The target is the DUF6922 domain-containing protein from Parcubacteria group, and the binder is a nanobody (VHH).

Target sequence: MKRKTMVSKKQLPEIFRPFLWWAKWGDLDVEVDKEDIIVSAVNEGSLSHWRWLIGMYGKDTIRKVLENRLASEFHPESRSLAKAIFSLSGFRHARESIH

Starting binder sequence: EVQLVESGGGLVQAGDSLRLSCTASGRISSDYLTAWFRQAPGKEREFVSVIIPLLGYTDYADSVRGRFSISADSAKNTVYLQMNSLKPEDTAVYYCAVSTRTALEGGLKPSAVDHWGQGTQVTVSS

Folding the sequences together gives this model.
Amino acid sequence: MKRKTMVSKKQLPEIFRPFLWWAKWGDLDVEVDKEDIIVSAVNEGSLSHWRWLIGMYGKDTIRKVLENRLASEFHPESRSLAKAIFSLSGFRHARESIH
Amino acid sequence: EVQLVESGGGLVQAGDSLRLSCTASGRISSDYLTAWFRQAPGKEREFVSVIIPLLGYTDYADSVRGRFSISADSAKNTVYLQMNSLKPEDTAVYYCAVSTRTALEGGLKPSAVDHWGQGTQVTVSS
């Protein structure tokens, strides 16, 4: 079967389901919901989830997503490990009050 | 419960090589990372190297980078530390360690280790 013009809809493995309770499982789309899936799995997932993310999106994509998220969105351990694995320069911090 | 057994230590001369092995007994989650630490007499345990086989990630302390190489054989539940160009300052008891969650800024801290092995002595004479 040729796949050149037909895109098979990729499905999240069922191991993701327990921590993606915020979404209707049948409506999740690996491309549309990419950022939410990455953030949830980095924060709540096992290393098997991290391996899947790397295979699906690539380290560079994951790095860019995480670098644009607030540090406070993540458990301290998840931040530390993500910085090592994805070579992050850092997470964002809440802006100092200018107003 | 996980038990870790190190082997491969011994007495060698400066410039020699040794390969240490760390074999885990019992059931190990694929979510463990494995690290080597060492402790010289009168000093604190210090980080040497870490591997997360599932992610293809390795790192080393600066003092051993380029001389030591960490690898894993997941089918045998074994992690290896290949130590080349050994120096007298590498003399220490070497400990295998596993952890499920870690801060990896500058290596793994001993306080983050879930399980320690018994240690194997490496002695490098000049």

Both the structures and the binding effects described here were computed, not measured in any experiment. Residues are numbered sequentially along each chain.

### Candidate 1: Y32I

The mutation Y32I, in CDR1, was predicted to be neutral against the starting design, which stayed the running best. Binder Tyr32 only grazed target Leu47, and Ile32 did the same. With so little contact at stake, exchanging an aromatic side chain for an aliphatic one probably had little to act on.

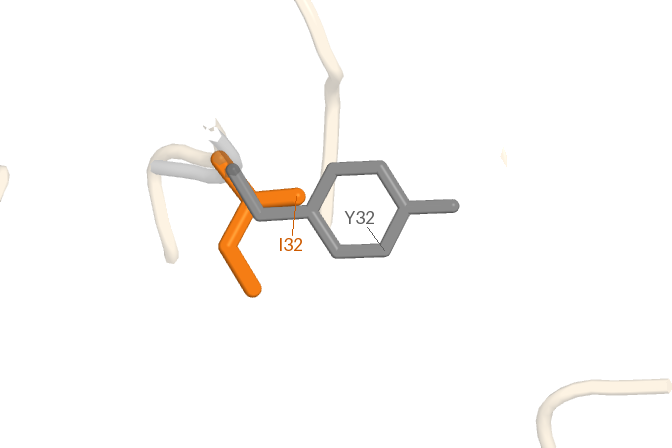
Y32I, with the old side chain gray and the new one orange; target residues are blue in these close-ups, but none is close enough to be drawn here. In every panel, a dashed line is a polar contact in that particular model; the discussion ignores those that don't recur across predictions.

### Candidate 2: L55W

L55W, in CDR2, was predicted to be beneficial and became the running best. Binder Leu55 had rested against target Trp50, Arg51 and Ile85; Trp55 kept these and added Leu47 and Ile54. The binder also shifted: Asp31 gained a salt bridge with target Arg51, Leu33 reached Leu47 and Ile52 reached Leu81, while Leu54 lost Leu47 and Leu104 lost its backbone hydrogen bond to Ser80. The larger aromatic surface likely suited this mostly hydrophobic patch.

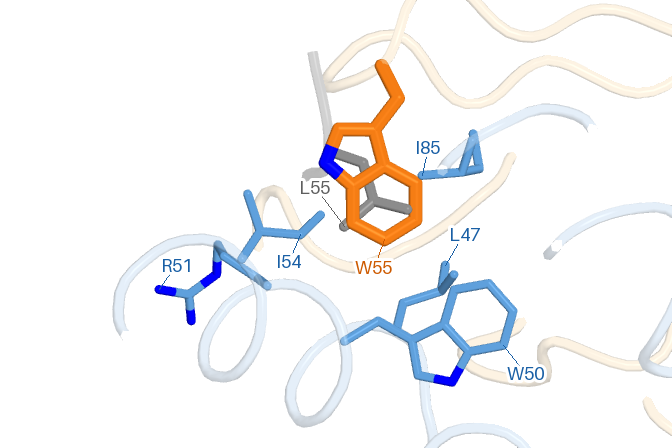
L55W beside target Leu47, Trp50, Arg51, Ile54 and Ile85.

### Candidate 3: L33F + A103K

This pair, L33F in CDR1 and A103K in CDR3, was predicted to be strongly deleterious, so the running best was kept. Before the change, binder Leu33 packed against target Leu47 and Ala103 against Glu77. The model gave no trustworthy placement for the new side chains, so their contacts cannot be described, and the pair alone did not show which mutation was responsible.

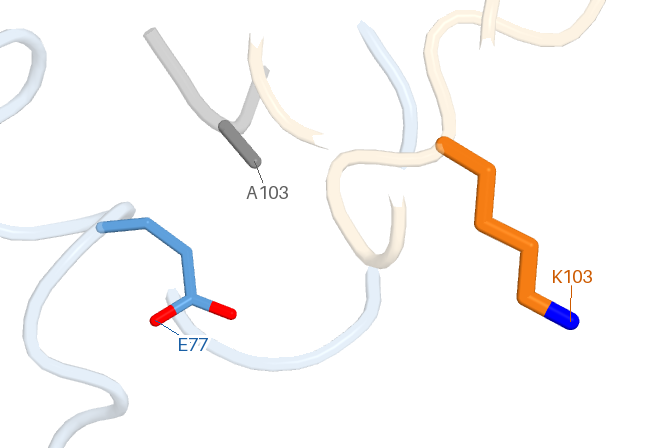
A103K near target Glu77, with the variant laid onto the earlier design's pose.

### Candidate 4: L54F

L54F, in CDR2, was predicted to be deleterious and was not carried forward. Binder Leu54 packed against target Arg51 in the running best, and Phe54 still did. The listed contacts therefore do not explain the loss; they show only that keeping the same neighbor was not enough.

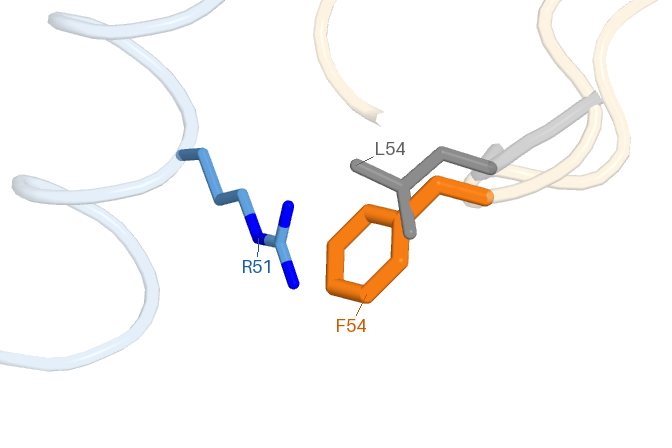
L54F beside target Arg51.

### Candidate 5: L33F

Tested alone, L33F was predicted to be strongly deleterious, and the running best did not change. Binder Leu33 had packed against target Leu47, but the model could not place Phe33 reliably. Perhaps the bulkier aromatic ring was hard to accommodate here. This mutation was enough by itself to produce a large predicted loss, leaving the effect of A103K in the earlier pair unresolved.

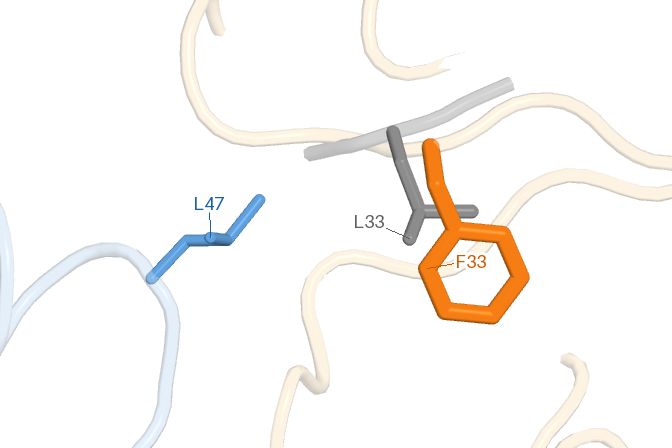
L33F near target Leu47.

### Candidate 6: W55Y + T100P

The combination of W55Y in CDR2 and T100P in CDR3 was predicted to be strongly deleterious, and neither mutation was kept. In the running best, binder Trp55 covered target Leu47, Trp50, Arg51, Ile54 and Ile85, while Thr100 and target Leu47 shared a hydrogen bond between their backbones. No reliable pose emerged for the variant. Tyrosine's smaller ring or proline's constrained backbone might have contributed, but the two were never separated.

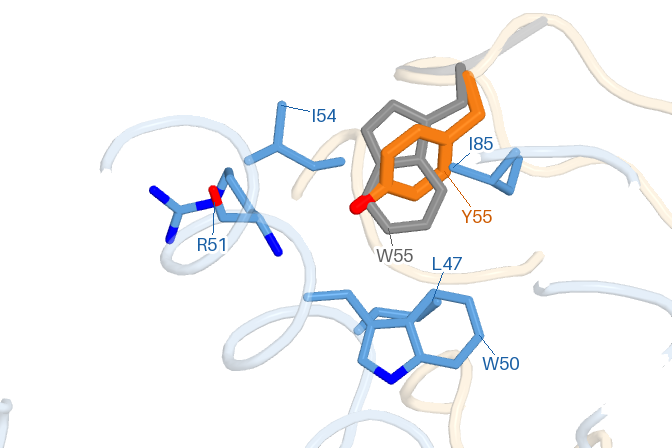
W55Y near target Leu47, Trp50, Arg51, Ile54 and Ile85, with the variant laid onto the earlier design's pose.

### Candidate 7: Y57I

Y57I, in CDR2, was predicted to be strongly deleterious, so Tyr57 remained in the running best. There it packed against target Leu81, Ala84 and Ile85. The model offered no dependable position for Ile57. A plausible reason for the loss is that isoleucine, though hydrophobic, lacks tyrosine's size and aromatic ring.

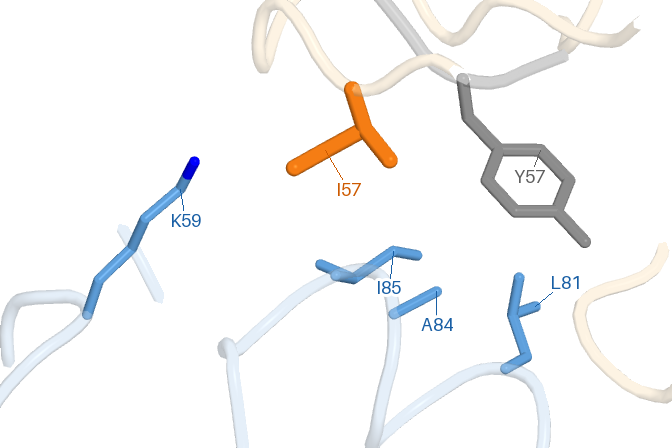
Y57I near target Lys59, Leu81, Ala84 and Ile85.

### Candidate 8: W55E

W55E was predicted to be strongly deleterious, and Trp55 was retained. Glu55 still touched target Ile54 and Ile85 and formed a salt bridge with Lys59, but contact with Leu47, Trp50 and Arg51 was gone. Elsewhere, binder Leu104 lost a backbone-to-backbone hydrogen bond with target Glu77, and Glu105 lost one to Ser80. A charged side chain was probably a poor replacement for a broad aromatic one here, even with a new salt bridge.

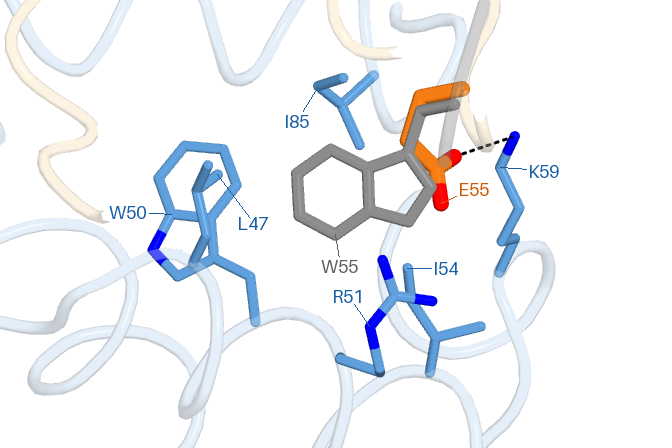
W55E near target Leu47, Trp50, Arg51, Ile54, Lys59 and Ile85.

### Candidate 9: D31K

D31K, in CDR1, was predicted to be deleterious and was set aside. Binder Asp31 had packed against target Leu47, Ser48 and Arg51, with a salt bridge to Arg51. Lys31 made only slight contact with Leu47 and Ser48. The hydrogen bonds from Leu104 to Glu77 and from Glu105 to Ser80 also disappeared. Reversing the charge likely put lysine at odds with the positively charged arginine.

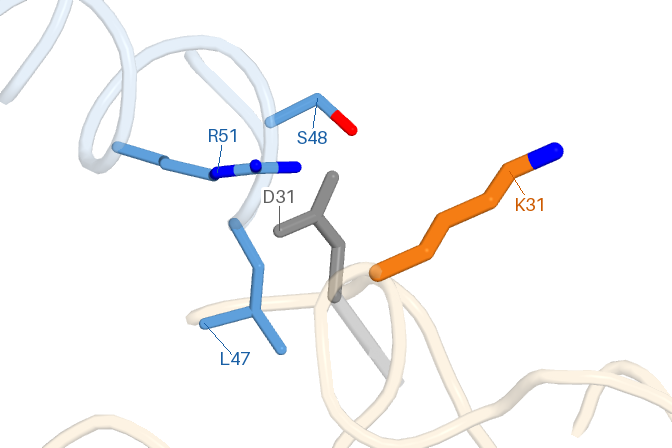
D31K near target Leu47, Ser48 and Arg51.

### Candidate 10: R101T

R101T, in CDR3, was predicted to be beneficial and entered the running best. Yet binder Arg101 had made only marginal contact with target Leu47, and Thr101 did no more. The contacts offer no explanation for the gain. What they do show is that a long, charged side chain was not making a substantial contact here before the mutation.

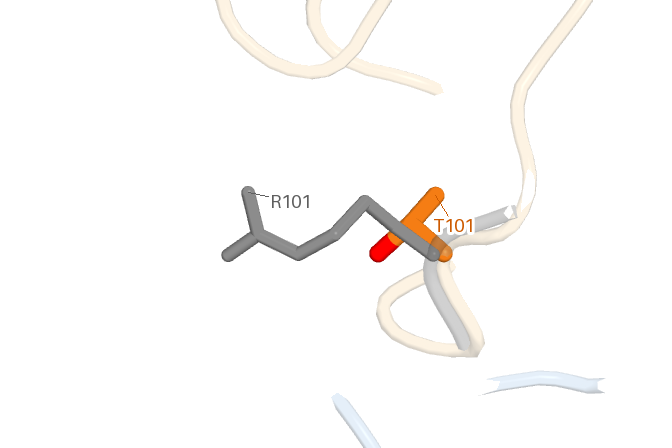
R101T, with no target residue close enough to be drawn.

### Candidate 11: T102I

T102I, in CDR3, was predicted to be strongly deleterious, leaving the running best unchanged. Binder Thr102 packed against target Ser46, Leu47, Trp50 and Leu81, and its side chain hydrogen-bonded to the backbone of Gly45. Ile102 kept that packing and added Val42 and Gly45, but the hydrogen bond was lost. Isoleucine's side chain cannot form such a bond, which may be why the extra contact did not help.

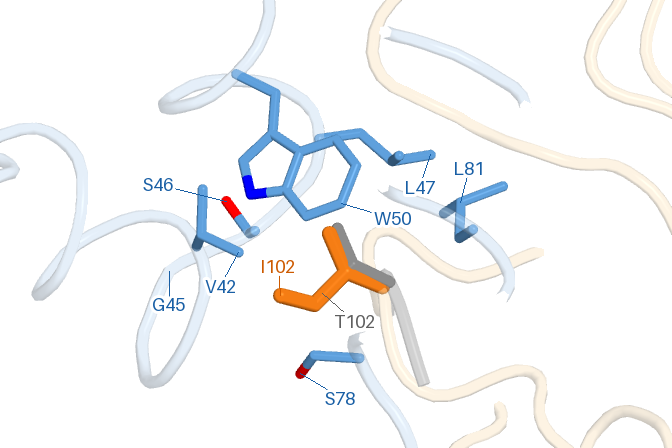
T102I near target Val42, Gly45, Ser46, Leu47, Trp50, Ser78 and Leu81.

### Candidate 12: I52L + L104E

I52L in CDR2 and L104E in CDR3 were together predicted to be strongly deleterious, and both were dropped. Binder Ile52 and Leu104 had each packed against target Leu81, and Leu104 also shared a backbone-to-backbone hydrogen bond with Glu77. The variant had no trustworthy pose. A negative charge near Leu81 and Glu77 seems unfavorable, but the result cannot be assigned to either mutation.

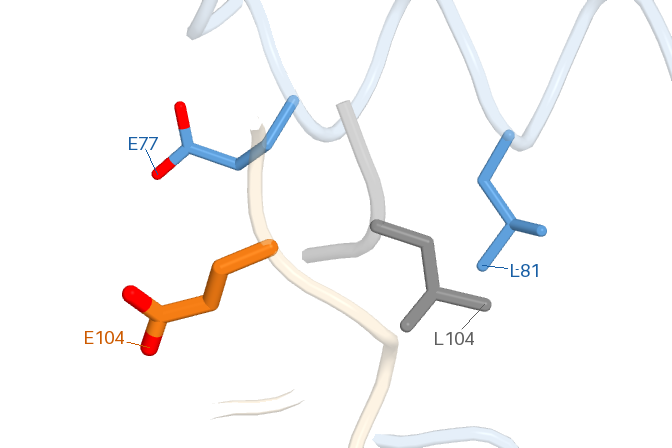
L104E near target Glu77 and Leu81.

### Candidate 13: S30D + L54F

S30D in CDR1, joined to L54F in CDR2, was predicted to be deleterious, so the running best stood. Binder Ser30 had no steady target contact, whereas Asp30 packed against target Arg51. Phe54 touched Arg51, as Leu54 had. An acid near arginine is reasonable chemistry, but it did not rescue the pair. L54F had also looked unfavorable alone in an earlier background; the separate effect of S30D remained unknown.

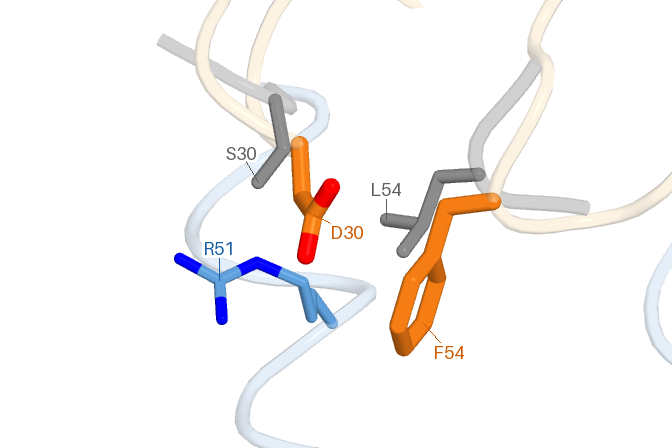
L54F and S30D near target Arg51.

### Candidate 14: Y57V + T100H

Y57V in CDR2 with T100H in CDR3 was predicted to be strongly deleterious, and neither was adopted. Binder Tyr57 had packed against target Leu81, Ala84 and Ile85; Val57 only skimmed Leu81 and Ile85. His100 preserved the backbone-to-backbone hydrogen bond with Leu47. The smaller, non-aromatic valine probably left the patch poorly covered, consistent with Y57I, though a contribution from T100H cannot be excluded.

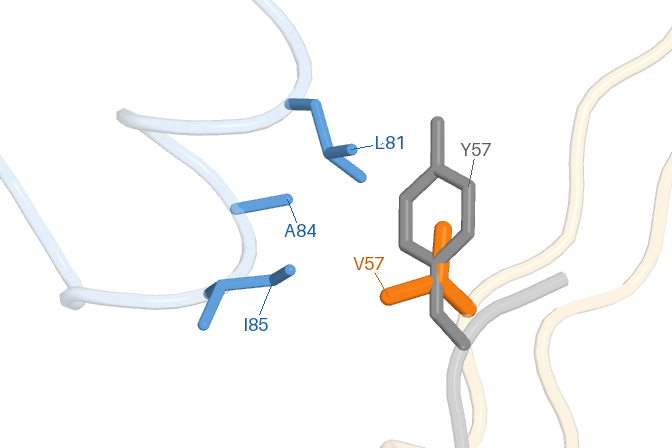
Y57V near target Leu81, Ala84 and Ile85.

### Candidate 15: D31H + T101V

D31H in CDR1 plus T101V in CDR3 was predicted to be strongly deleterious, and the running best survived intact. Binder Asp31 had its salt bridge with target Arg51 and packing against Leu47, Ser48 and Arg51, while Thr101 barely met Leu47. Neither replacement could be placed with confidence. Losing aspartate's negative charge was a likely problem, but this pair could not isolate it.

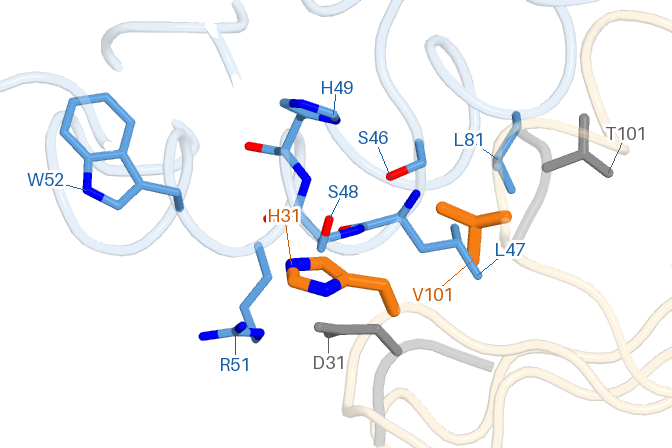
D31H and T101V near target Ser46, Leu47, Ser48, His49, Arg51, Trp52 and Leu81, with the variant laid onto the earlier design's pose.

### Candidate 16: Y32I + A103K

Y32I in CDR1 and A103K in CDR3 were jointly predicted to be beneficial, and both joined the running best. Ile32, like Tyr32, scarcely touched target Leu47. Lys103 kept Ala103's packing against Glu77 and added side-chain hydrogen bonds to the backbone of Asn43 and to Ser78. Binder Ile52 gained Leu47, while Glu105 lost a backbone-to-backbone hydrogen bond with Glu77. Lysine's positive charge plausibly suited the spot beside Glu77, but the gain belongs to the pair.

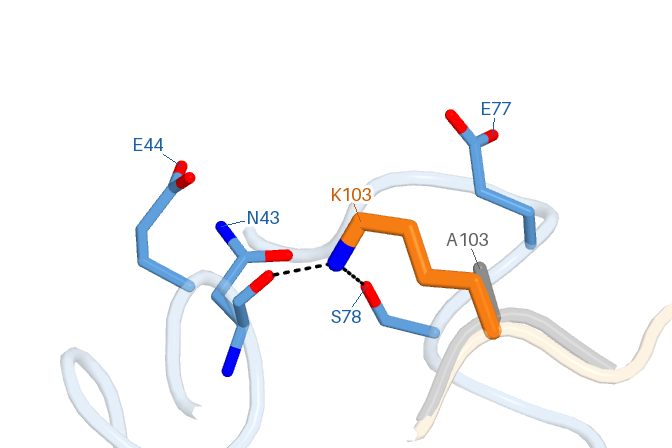
A103K near target Asn43, Glu44, Glu77 and Ser78.

### Candidate 17: I52T

I52T, in CDR2, was predicted to be strongly deleterious and was rejected. Binder Ile52 had packed against target Leu47 and Leu81; Thr52 held no steady contact. Trp55 also lost Trp50, Tyr57 lost Ile85 and Thr102 lost Leu81. Threonine's more polar side chain was probably less suited to sitting between two leucines.

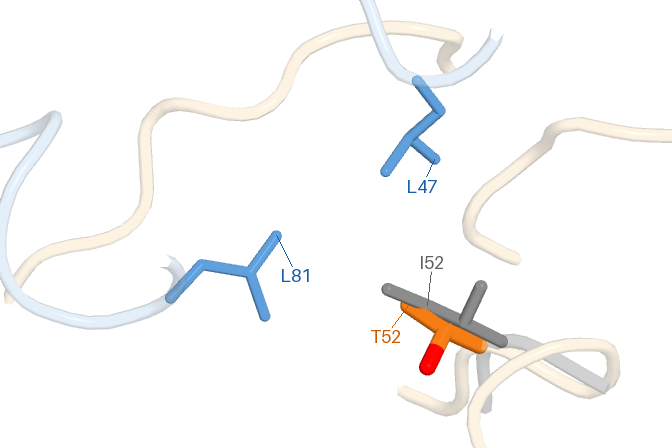
I52T near target Leu47 and Leu81.

### Candidate 18: E105D

E105D, in CDR3, was predicted to be neutral, so the running best kept Glu105. Both Glu105 and Asp105 packed against target Glu77. The mutation shortened the side chain but preserved its negative charge, which may account for the small effect.

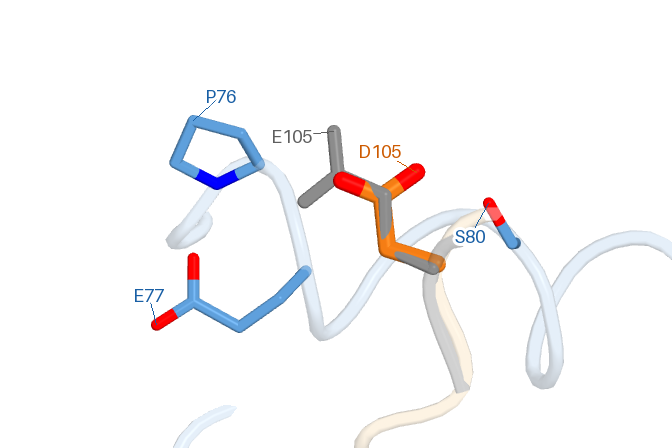
E105D near target Pro76, Glu77 and Ser80.

### Candidate 19: D31H

D31H alone was predicted to be strongly deleterious and was not carried forward. Binder Asp31's packing against target Leu47, Ser48 and Arg51 vanished along with its salt bridge to Arg51, and His31 found no steady contact. Histidine does not supply aspartate's negative charge, a likely disadvantage opposite arginine. The mutation was thus sufficient for a large predicted loss without T101V.

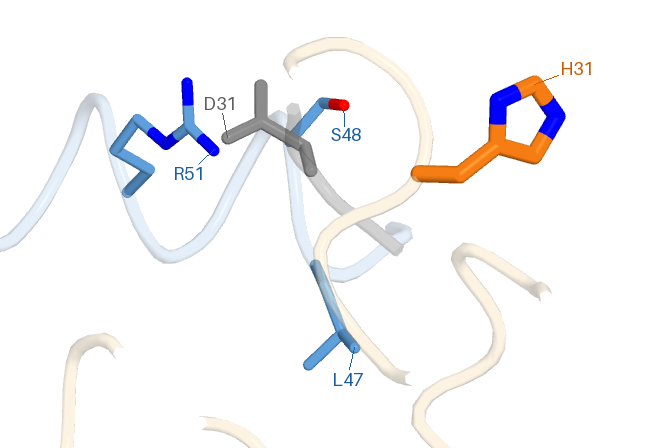
D31H near target Leu47, Ser48 and Arg51.

### The overall best

The overall best was the design carrying Y32I + L55W + R101T + A103K, predicted to be a large improvement over the start.

Final binder sequence: EVQLVESGGGLVQAGDSLRLSCTASGRISSDILTAWFRQAPGKEREFVSVIIPLWGYTDYADSVRGRFSISADSAKNTVYLQMNSLKPEDTAVYYCAVSTTTKLEGGLKPSAVDHWGQGTQVTVSS

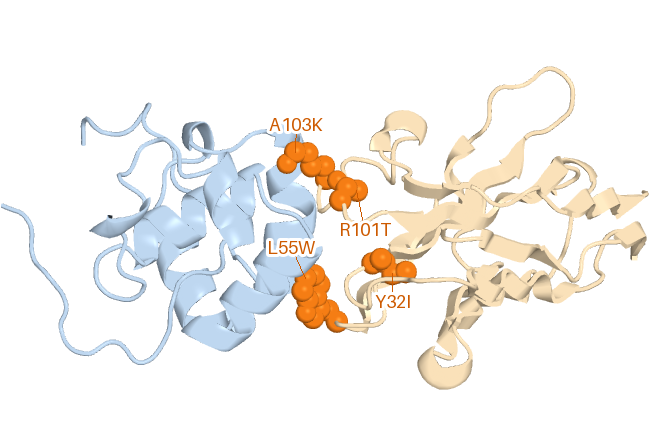
The whole final complex, with the target pale blue, the binder pale orange and the side chains that differ from the start shown as orange spheres.

### What this target wants from a binder

The predictions favored a broad hydrophobic core with a few well-placed polar contacts. At binder position 55, tryptophan covered target Leu47, Trp50, Arg51, Ile54 and Ile85; leucine was less favorable and glutamate much worse, while tyrosine was tested only alongside T100P. Tyr57 served the neighboring Leu81, Ala84 and Ile85 patch, where isoleucine failed alone and valine failed within a pair. Leu33 and Ile52 were also worth keeping: phenylalanine at 33 and threonine at 52 each carried a large predicted penalty. Leucine at 52 was never tested alone.

Polar side chains mattered at particular places. Position 31 favored aspartate opposite Arg51, over both lysine and histidine. Position 102 favored threonine, which combined packing with a hydrogen bond to the backbone of Gly45; extra hydrophobic contact from isoleucine did not compensate. Lysine at 103 looked promising near Asn43, Glu77 and Ser78, but its benefit was seen only together with Y32I.

Other lessons need more caution. Phenylalanine at 54 is best avoided on these predictions, although its contacts do not show why. Threonine at 101 was preferred to arginine, also without a clear contact-based reason. Position 105 tolerated either acid. Glutamate at 104 is a doubtful choice, but it was tested only with I52L. Overall, the predictions favor preserving the hydrophobic core and matching charge to Arg51 and Glu77, while avoiding substitutions that add contact at the expense of a specific hydrogen bond.